# Fitting a minibinder to the helix and strand of LolB

A protein surface that mixes greasy side chains, charges and exposed backbone poses a chemical problem. A binder has to cover the nonpolar parts while finding partners for the polar groups it takes away from water. The target here is such a protein: the outer-membrane lipoprotein LolB from Cellvibrionaceae, possibly represented by a single domain. The binder has 76 residues. All structures and binding effects described below are computed, and none has been measured.

Target sequence: MTQTPTRFFAYCLSSVPAIRLPSAATILLLLTACAGQQMPDSAQQTPPLPAAPSALTQWDDYRTVLGNIAHWQVQGKLGIRVPDHSGSVYFNWKQLPEQFAILLNGPLGQGSTWVRGTDNQVSLEQAGQEARFAATAEQLMYNTLGWWLPVSELNYWVKGIPAPNQPVNQSIHYEDGTLQTLQQNGWDISYPRYQQIDGWQLPGKVVARHRLADQDSDIKLTFIINQWQLH

Starting binder: MKLKVSTFGYDLTLPFDRNEDSFFEFKDPENNISIYARVLILSENRVRVIVYKVQYDEDGKPRLLSETSEIYELED

Backbone model:
């Protein structure tokens, strides 16, 4: 049943029509439950983590294991919309523990671009042009394209999990426990569909939005993921 | 120590120990909702609080609906 967020546990004072009329002790217990939006004192402490509900522990285990898989590859199409511009590229992203390589192609292979990174350096290479370098992929993308990607967070978001070193403003989950939406680091992420790969539920589509200050514009990234490989 | 957290329309008081991670359950039986909070000790003066909203169906099966998390700076 859909609930209104503000009232439901706070009102026990008149919400017990089937209560037994008899005793003042029953009335006294109800008084502790009527402290506005406060949780009752008797419900504030529970057993240690091994007694946590399975849905919670399964999600925590899933995100931890998947987050620790550092060798993977994904390919598909990336749609980009920024103020006054939209476009798409095909991408192939290979991730390793200490390096990555992203190939971006326009339609029919036009405008091939390699973005490669190691510990402290990221490069961008286009055919017939000298390589460009930056300390981070974000800086390199901004210098080259005029907009930026949250590449360190995308490393996790494309796998359908939150980035581990950032607060989660909110997540909403599908019935099977996978992410439906995620708000993190100023981005709104949605996961319209998943695909099953080797026992994992991995995103087949990821939509990420970041609102720009001028109210009428945002950055929108749409990943259509055609193939996953995890190692 | 006590930490007050407001999320999912609930106000929670978490009486945690600075020396170990803690786990709490708060029940809202009128809605078949339980709120779980985990306090993870990051450093001497910082904790991460993760709050989960869980709904139980007619058979008692839990469904994770939502999660929030935040890092809190502790006084002293």
């Amino acid at each position: 049943m859909t609930q209104t967020p503000t009232r439901f546990f706070a009102y026990c004072l008149s919400s017990v029509p089937a209560i037994r009329l008899p005793s003042a002790a029953t009335i006294l217990l109800l008084l502790t439950a009527c402290a506005g939006q406060q949780m009752p004192d008797s419900a504030q402490q529970t057993p240690p983590l091994p007694a946590a509900p399975s849905a919670l522990t399964q999600w925590d285990d899933y995100r931890t294991v998947l987050g620790n898989i550092a060798h993977w590859q994904v390919q598909g199409k990336l749609g980009i919309r920024v103020p006054d511009h939209s476009g798409s590229v095909y991408f192939n992203w290979k991730q390793l523990p200490e390096q990555f390589a992203i190939l971006l192609n326009g339609p029919l292979g036009q405008g091939s671009t390699w973005v490669r990174g190691t510990d402290n350096q990221v490069s961008l290479e286009q055919a017939g042009q000298e390589a460009r370098f930056a300390a981070t992929a974000e800086q390199l993308m901004y210098n080259t394209l005029g907009w930026w990607l949250p590449v360190s967070e995308l490393n996790y978001w494309v796998k359908g999990i939150p980035a581990p070193n950032q607060p989660v403003n909110q997540s909403i989950h599908y019935e099977d426990g996978t992410l439906q939406t995620l708000q993190q680091n100023g981005w709104d992420i949605s996961y319209p569909r998943y695909q099953q790969i080797d026992g994992w539920q991995l995103p087949g589509k990821v939509v990420a939005r970041h609102r720009l200050a001028d109210q009428d514009s945002d950055i929108k990234l749409t990943f259509i993921i055609n193939q996953w490989q995890l190692h | 120590m006590k930490l007050k957290v407001s999320t999912f329309g609930y106000d929670l008081t978490l009486p945690f120990d600075r020396n170990e991670d803690s786990f709490f359950e708060f029940k809202d039986p009128e809605n078949n909702i339980s709120i779980y909070a985990r306090v993870l000790i990051l450093s001497e003066n910082r904790v991460r609080v993760i709050v989960y909203k869980v709904q139980y169906d007619e058979d008692g099966k839990p469904r994770l609906l939502s999660e929030t998390s935040e890092i809190y700076e502790l006084e002293d």

In the starting model, binder Phe23, Tyr36 and Tyr52 gather around Leu56 on a target helix, while the binder's sixth strand runs alongside the target strand from Val168 to His173. Each design below mutates the binder and is compared with the parent sequence, meaning the best one found up to that point.

## The strand edge and the sheet beside it

The first design is p.Leu65Met, and its predicted effect is negative. Binder Leu65 makes a backbone hydrogen bond with target His173. Methionine instead packs against His173 and bonds through its backbone to target Ser171, with the binder in a different pose. The side chain may therefore influence how the strands line up, even where the bond itself comes from the backbone.

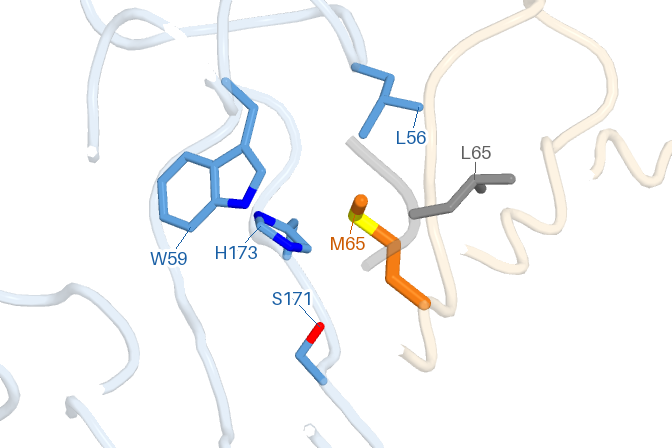
The p.Leu65Met site with target Leu56, Trp59, Ser171 and His173, showing the old side chain in gray, the new one in orange and target residues in blue. Throughout, dashed lines are the polar contacts of just the one model drawn; the discussion ignores those that don't recur across predictions.

With p.Arg38Lys, the predicted effect is strongly negative. Binder Arg38, on the fourth strand, forms a salt bridge with target Asp60, and the lysine variant has no reliable placement on LolB. Lysine keeps the charge, so the site probably also needs the reach or the multiple hydrogen-bond donors of arginine.

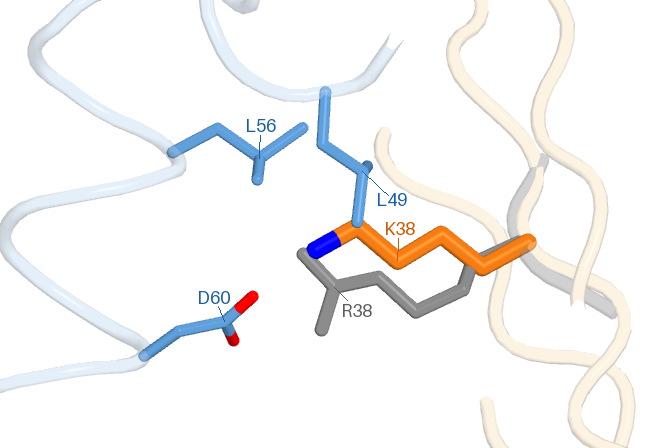
The p.Arg38Lys variant laid onto the parent's pose, near target Leu49, Leu56 and Asp60.

Next comes p.Leu12Asn, whose predicted effect is negative. On the binder's second strand, Leu12 rests against target Met39, whereas asparagine only grazes target Leu13. The pose shifts, and binder Ser66 gives up a hydrogen bond to the backbone of target Ser171 while gaining contact with Ile172. A polar amide is plausibly a poor substitute in a greasy contact.

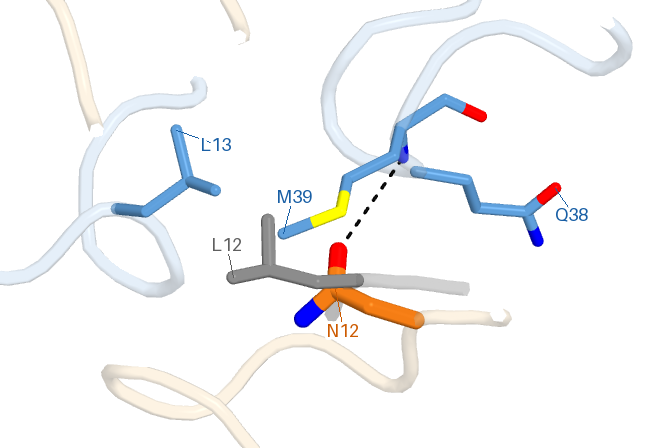
The p.Leu12Asn site with target Leu13, Gln38 and Met39, the parent laid onto the new pose.

For p.Pro62Phe, the model predicts a large negative effect. Binder Pro62 sits on the sixth strand against target Pro53 and Ala55, at the start of the helix. With phenylalanine, no convincing complex forms. The larger ring may simply lack room there.

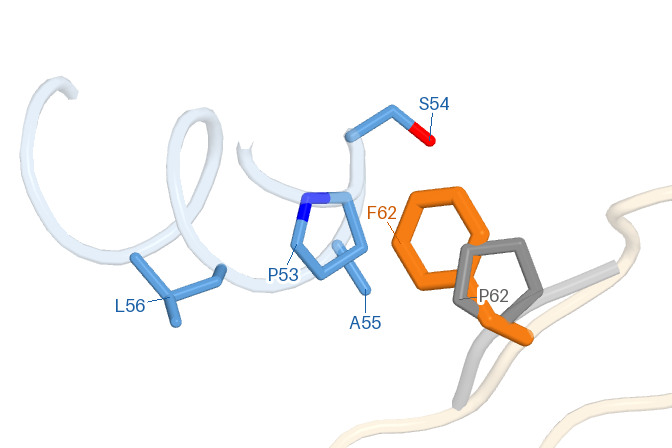
The p.Pro62Phe variant laid onto the parent's pose, beside target Pro53, Ser54, Ala55 and Leu56.

## The middle of the paired strands

The mutation p.Ser66Asn has a strongly negative predicted effect. Binder Ser66 hydrogen-bonds to the backbone of target Ser171, and replacing it leaves the binding pose uncertain. Asparagine can also form hydrogen bonds, but its longer side chain may not suit a partner held so close.

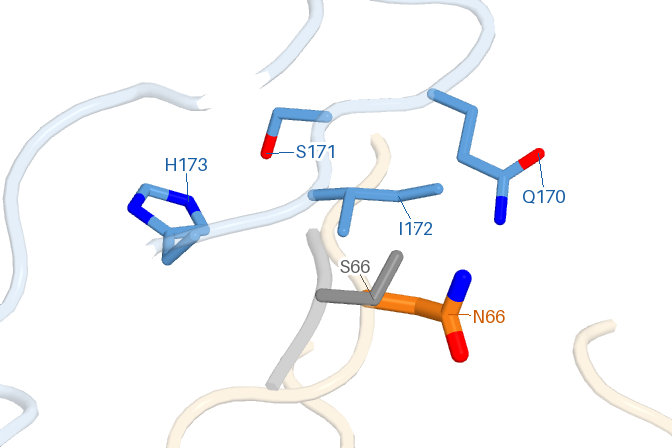
The p.Ser66Asn variant laid onto the parent's pose, along target Gln170, Ser171, Ile172 and His173.

Three mutations arrive together in p.Leu64Gln + p.Leu65His + p.Glu67Gln, and the predicted effect is sharply negative. In the parent, binder Leu64 lies against target Trp59 and His173, and Leu65 pairs with the His173 backbone. Binder Glu67 hydrogen-bonds to target Trp59 and Ser171 and forms a salt bridge with target Arg63. The variant cannot be placed with confidence. It removes both hydrophobic side chains and a charge, so no single mutation can be blamed.

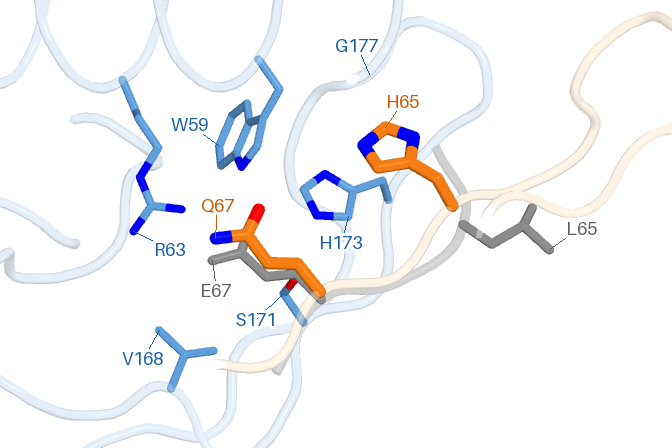
The p.Leu65His and p.Glu67Gln sites laid onto the parent's pose, with target Trp59, Arg63, Ser171 and His173.

The combination p.Gly9Thr + p.Asp28Phe + p.Glu67Leu yields a large negative predicted effect. Binder Gly9, in a loop, only brushes target Gln37, and binder Asp28, on the third strand, has no lasting contact. The variant lacks a dependable pose. Leucine at position 67 could neither pair with target Arg63 nor accept a side-chain hydrogen bond from Trp59. That makes it the likeliest cause, although the other mutations could disturb the fold.

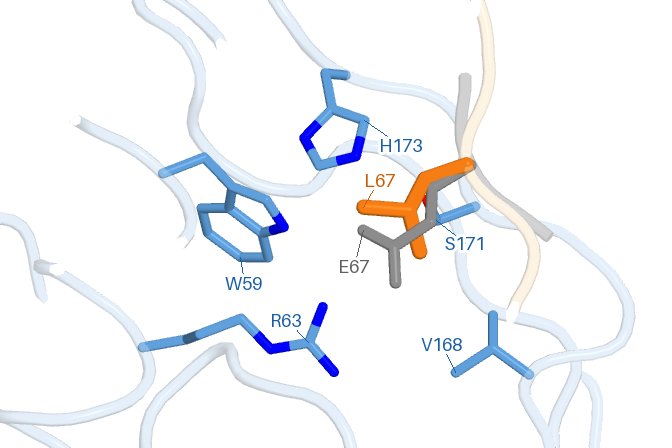
The p.Glu67Leu site laid onto the parent's pose, with target Trp59, Arg63, Val168, Ser171 and His173.

## The margins of the interface

For p.Ile33Ser, the predicted effect is positive. Neither isoleucine nor serine at this position on the binder's fourth strand keeps a steady contact with LolB. The pose shifts, but the contacts do not explain the gain. This design becomes the parent sequence.

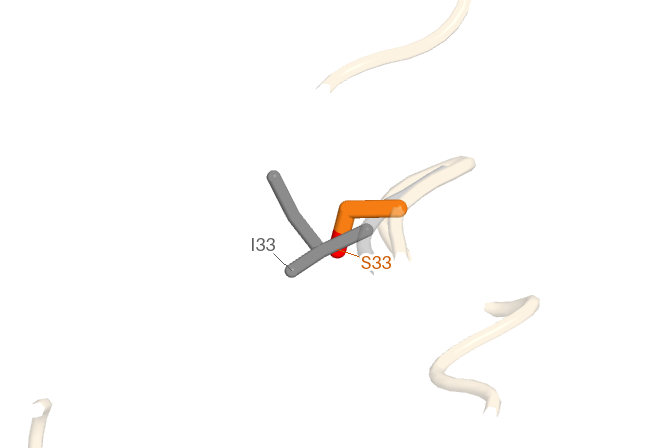
The p.Ile33Ser site, with the parent laid onto the new pose and no target residue close enough to draw.

The design p.Arg63Tyr gives a strongly negative predicted effect. The binder's own Arg63, on the sixth strand, lies against target Glu175, and the tyrosine variant finds no well-defined pose. Losing a positive charge near that glutamate could matter in this parent, but there is no reliable structure to confirm it.

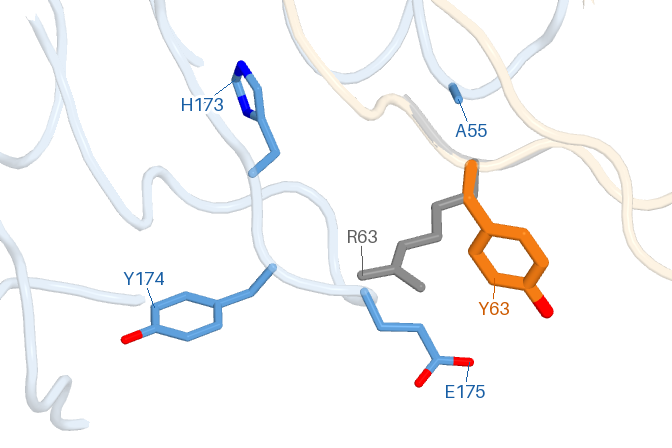
The p.Arg63Tyr variant laid onto the parent's pose, near target Ala55, His173, Tyr174 and Glu175.

A negative effect is predicted for p.Thr7Ala. This position on the binder's first strand has no steady target contact with either side chain, yet the pose moves. Binder Thr68 gains hydrogen bonds to the backbone of target Val168 and Asn169, and binder Phe23 reaches target Leu56. Meanwhile, binder Tyr52 leaves target Asp60, and binder Ser66 loses a bond to target Gln170. Threonine generally suits strands better than alanine does, so the effect may pass through the binder's own sheet.

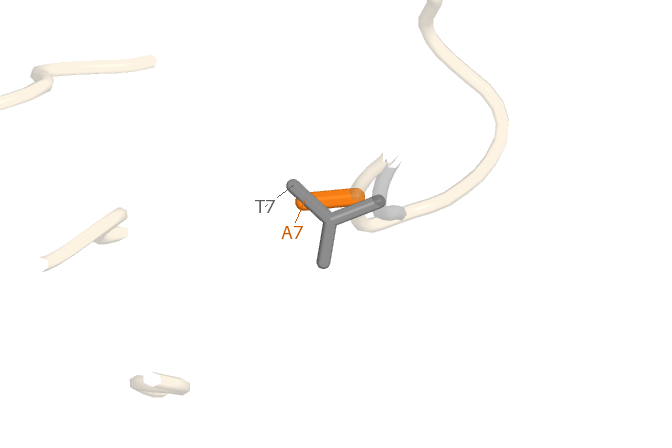
The p.Thr7Ala site, with the parent laid onto the new pose and no target residue within drawing range.

## The face that covers the helix

With p.Arg38Glu, the predicted effect is heavily negative. Binder Arg38 is the salt-bridge partner of target Asp60, and glutamate would bring a like charge to that spot. No credible pose results. Together with the lysine variant, this suggests that both the charge and the shape of arginine matter.

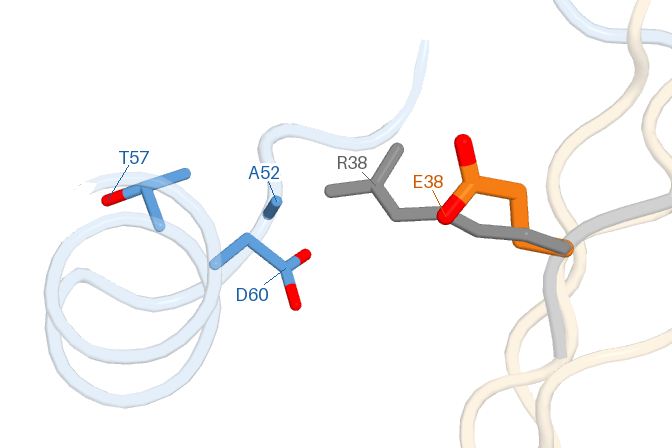
The p.Arg38Glu variant laid onto the parent's pose, with target Ala52, Thr57 and Asp60.

The predicted effect of p.Glu25Arg is large and negative. Binder Glu25, on the third strand, holds no steady contact with the target, yet reversing its charge leaves the complex without a trustworthy pose. The contacts offer no explanation.

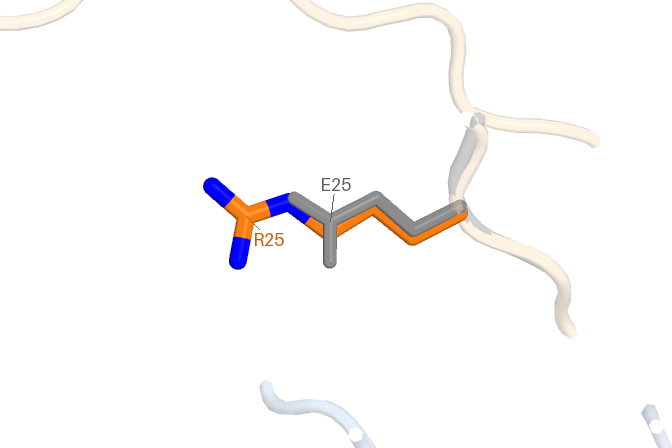
The p.Glu25Arg variant laid onto the parent's pose, with no target residue near enough to show.

Adding a hydroxyl group through p.Phe23Tyr has a negative predicted effect. In the parent, binder Phe23 on the third strand rests on target Pro50 and Ala52. Tyrosine instead meets target Phe8 and Phe9 in a shifted pose, and binder Tyr52 loses its contact with target Asp60. The nonpolar proline and alanine side chains may suit a plain ring better than one with a polar tip.

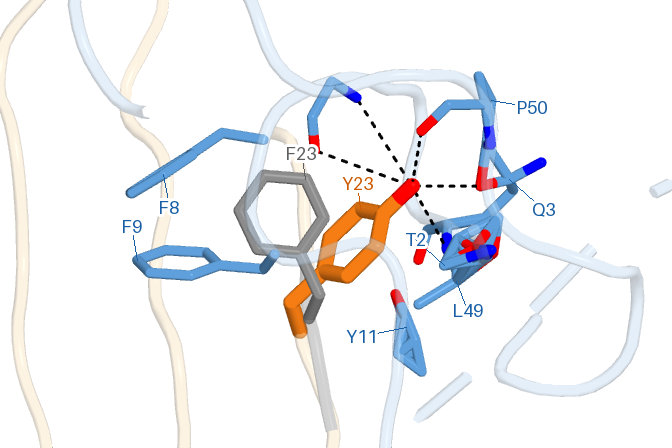
The p.Phe23Tyr site with target Phe8, Phe9, Leu49 and Pro50, the parent laid onto the new pose.

For p.Tyr36Glu, the predicted effect is strongly negative. Binder Tyr36, on the fourth strand, covers target Pro53 and Leu56, and the glutamate variant does not settle into a clear pose. A carboxylate probably makes a poor cover for these hydrocarbon side chains, because it would give up water without gaining a partner.

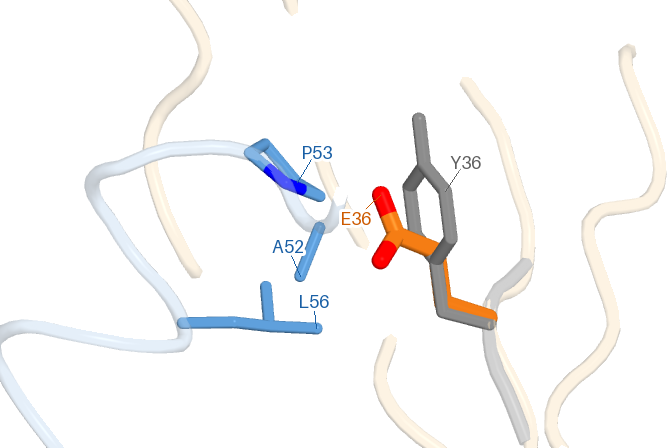
The p.Tyr36Glu variant laid onto the parent's pose, against target Ala52, Pro53 and Leu56.

## The surrounding loops

The design p.Pro15Glu + p.Pro62Ala + p.Arg63Tyr has a positive predicted effect. Binder position 15, on the second strand, has no steady target contact before or after. Binder Ala62 touches target Pro53 and Ala55 more lightly than proline does, while binder Tyr63 keeps the contact with target Glu175 and adds a hydrogen bond to it. As the pose shifts, binder Phe23 gains target Leu56 and binder Val54 gains target Pro53.

The same tyrosine alone is strongly unfavorable in this parent, so its effect depends on one or both accompanying mutations. Removing a proline may let a strand adjust, but no design isolates either substitution. All three mutations pass into the parent sequence.

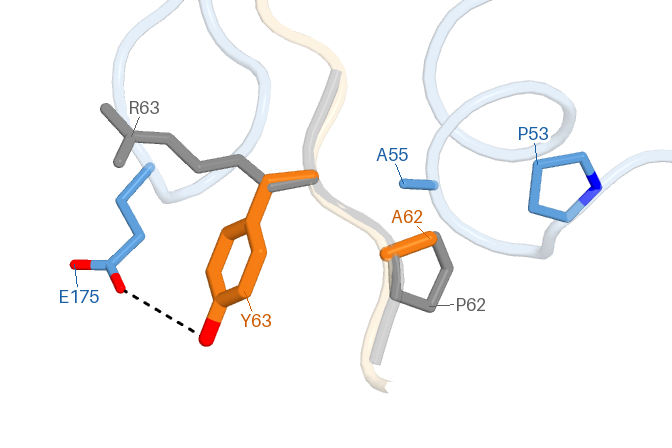
The p.Pro62Ala and p.Arg63Tyr sites with target Pro53, Ala55 and Glu175, the parent laid onto the new pose.

With p.Asp21Ile comes a large negative predicted effect. Binder Asp21 lies in a loop and has no persistent target contact, but the isoleucine variant cannot be positioned reliably. Lost contacts cannot account for this. Aspartate often supports turns that branched isoleucine fits poorly, so a change in loop shape is one possibility.

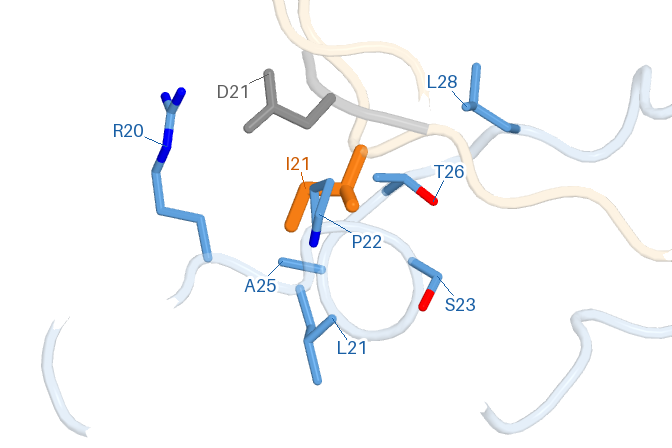
The p.Asp21Ile variant laid onto the parent's pose, near target Arg20, Leu21, Pro22 and Ser23.

The predicted effect of p.Arg48Phe is positive. Binder Arg48, on the fifth strand, touches and hydrogen-bonds to target Asn165. Phenylalanine gives up that bond and lies across both Asn165 and Gln166, and in the shifted pose binder Ile71 meets target Pro167. Broader packing on this loop appears to outweigh the lost hydrogen bond, and the mutation is kept.

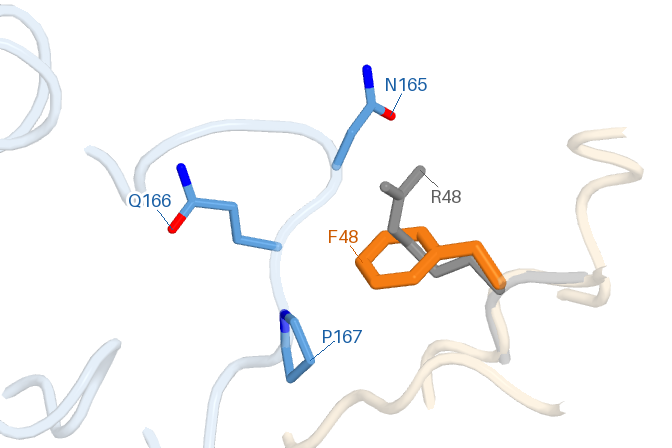
The p.Arg48Phe site with target Asn165, Gln166 and Pro167, the parent laid onto the new pose.

## The whole interface

The best design overall carries p.Pro15Glu + p.Ile33Ser + p.Arg48Phe + p.Pro62Ala + p.Arg63Tyr. Its predicted binding is far better than that of the starting sequence, and its interface is modelled with confidence.

Final binder: MKLKVSTFGYDLTLEFDRNEDSFFEFKDPENNSSIYARVLILSENRVFVIVYKVQYDEDGKAYLLSETSEIYELED

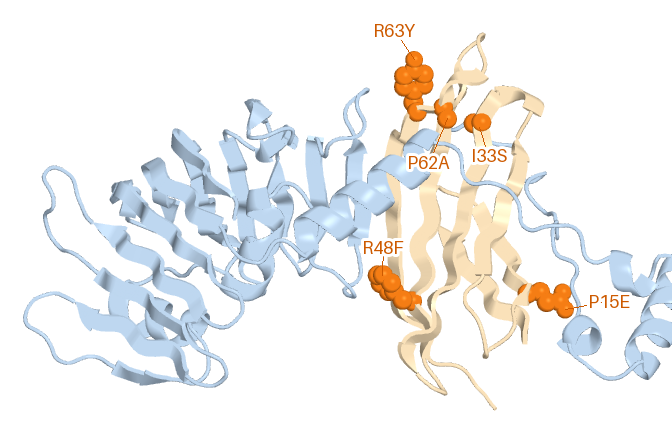
The final complex, with the target in pale blue, the binder in pale orange and side chains that differ from the start as orange spheres.

Along the target strand, the predictions favor backbone pairing through binder Leu65, Glu67 and Ser69, with a small hydroxyl side chain at position 66. Binder Leu64 covers target Trp59 and His173, and binder Glu67 engages target Trp59 and Arg63. The side chains at 64 and 67 are changed only in combinations, so their individual importance is inferred.

On and just before the helix, the predictions favor aromatic cover from binder Phe23, Tyr36 and Tyr52 over target Pro50, Ala52, Pro53 and Leu56, with binder Arg38 facing target Asp60. At the rim, they favor phenylalanine at binder position 48 against target Asn165 and Gln166. Tyrosine at binder position 63, beside target Glu175, is favored only in the design that also has Glu15 and Ala62.

The predictions disfavor a bulky ring at binder position 62, a charge at 36, lysine or glutamate at 38, and even modest changes at 12, 23, 65 and 66. They also favor keeping binder Thr7, Asp21 and Glu25 and adopting Ser33, so a residue can matter without a steady contact of its own.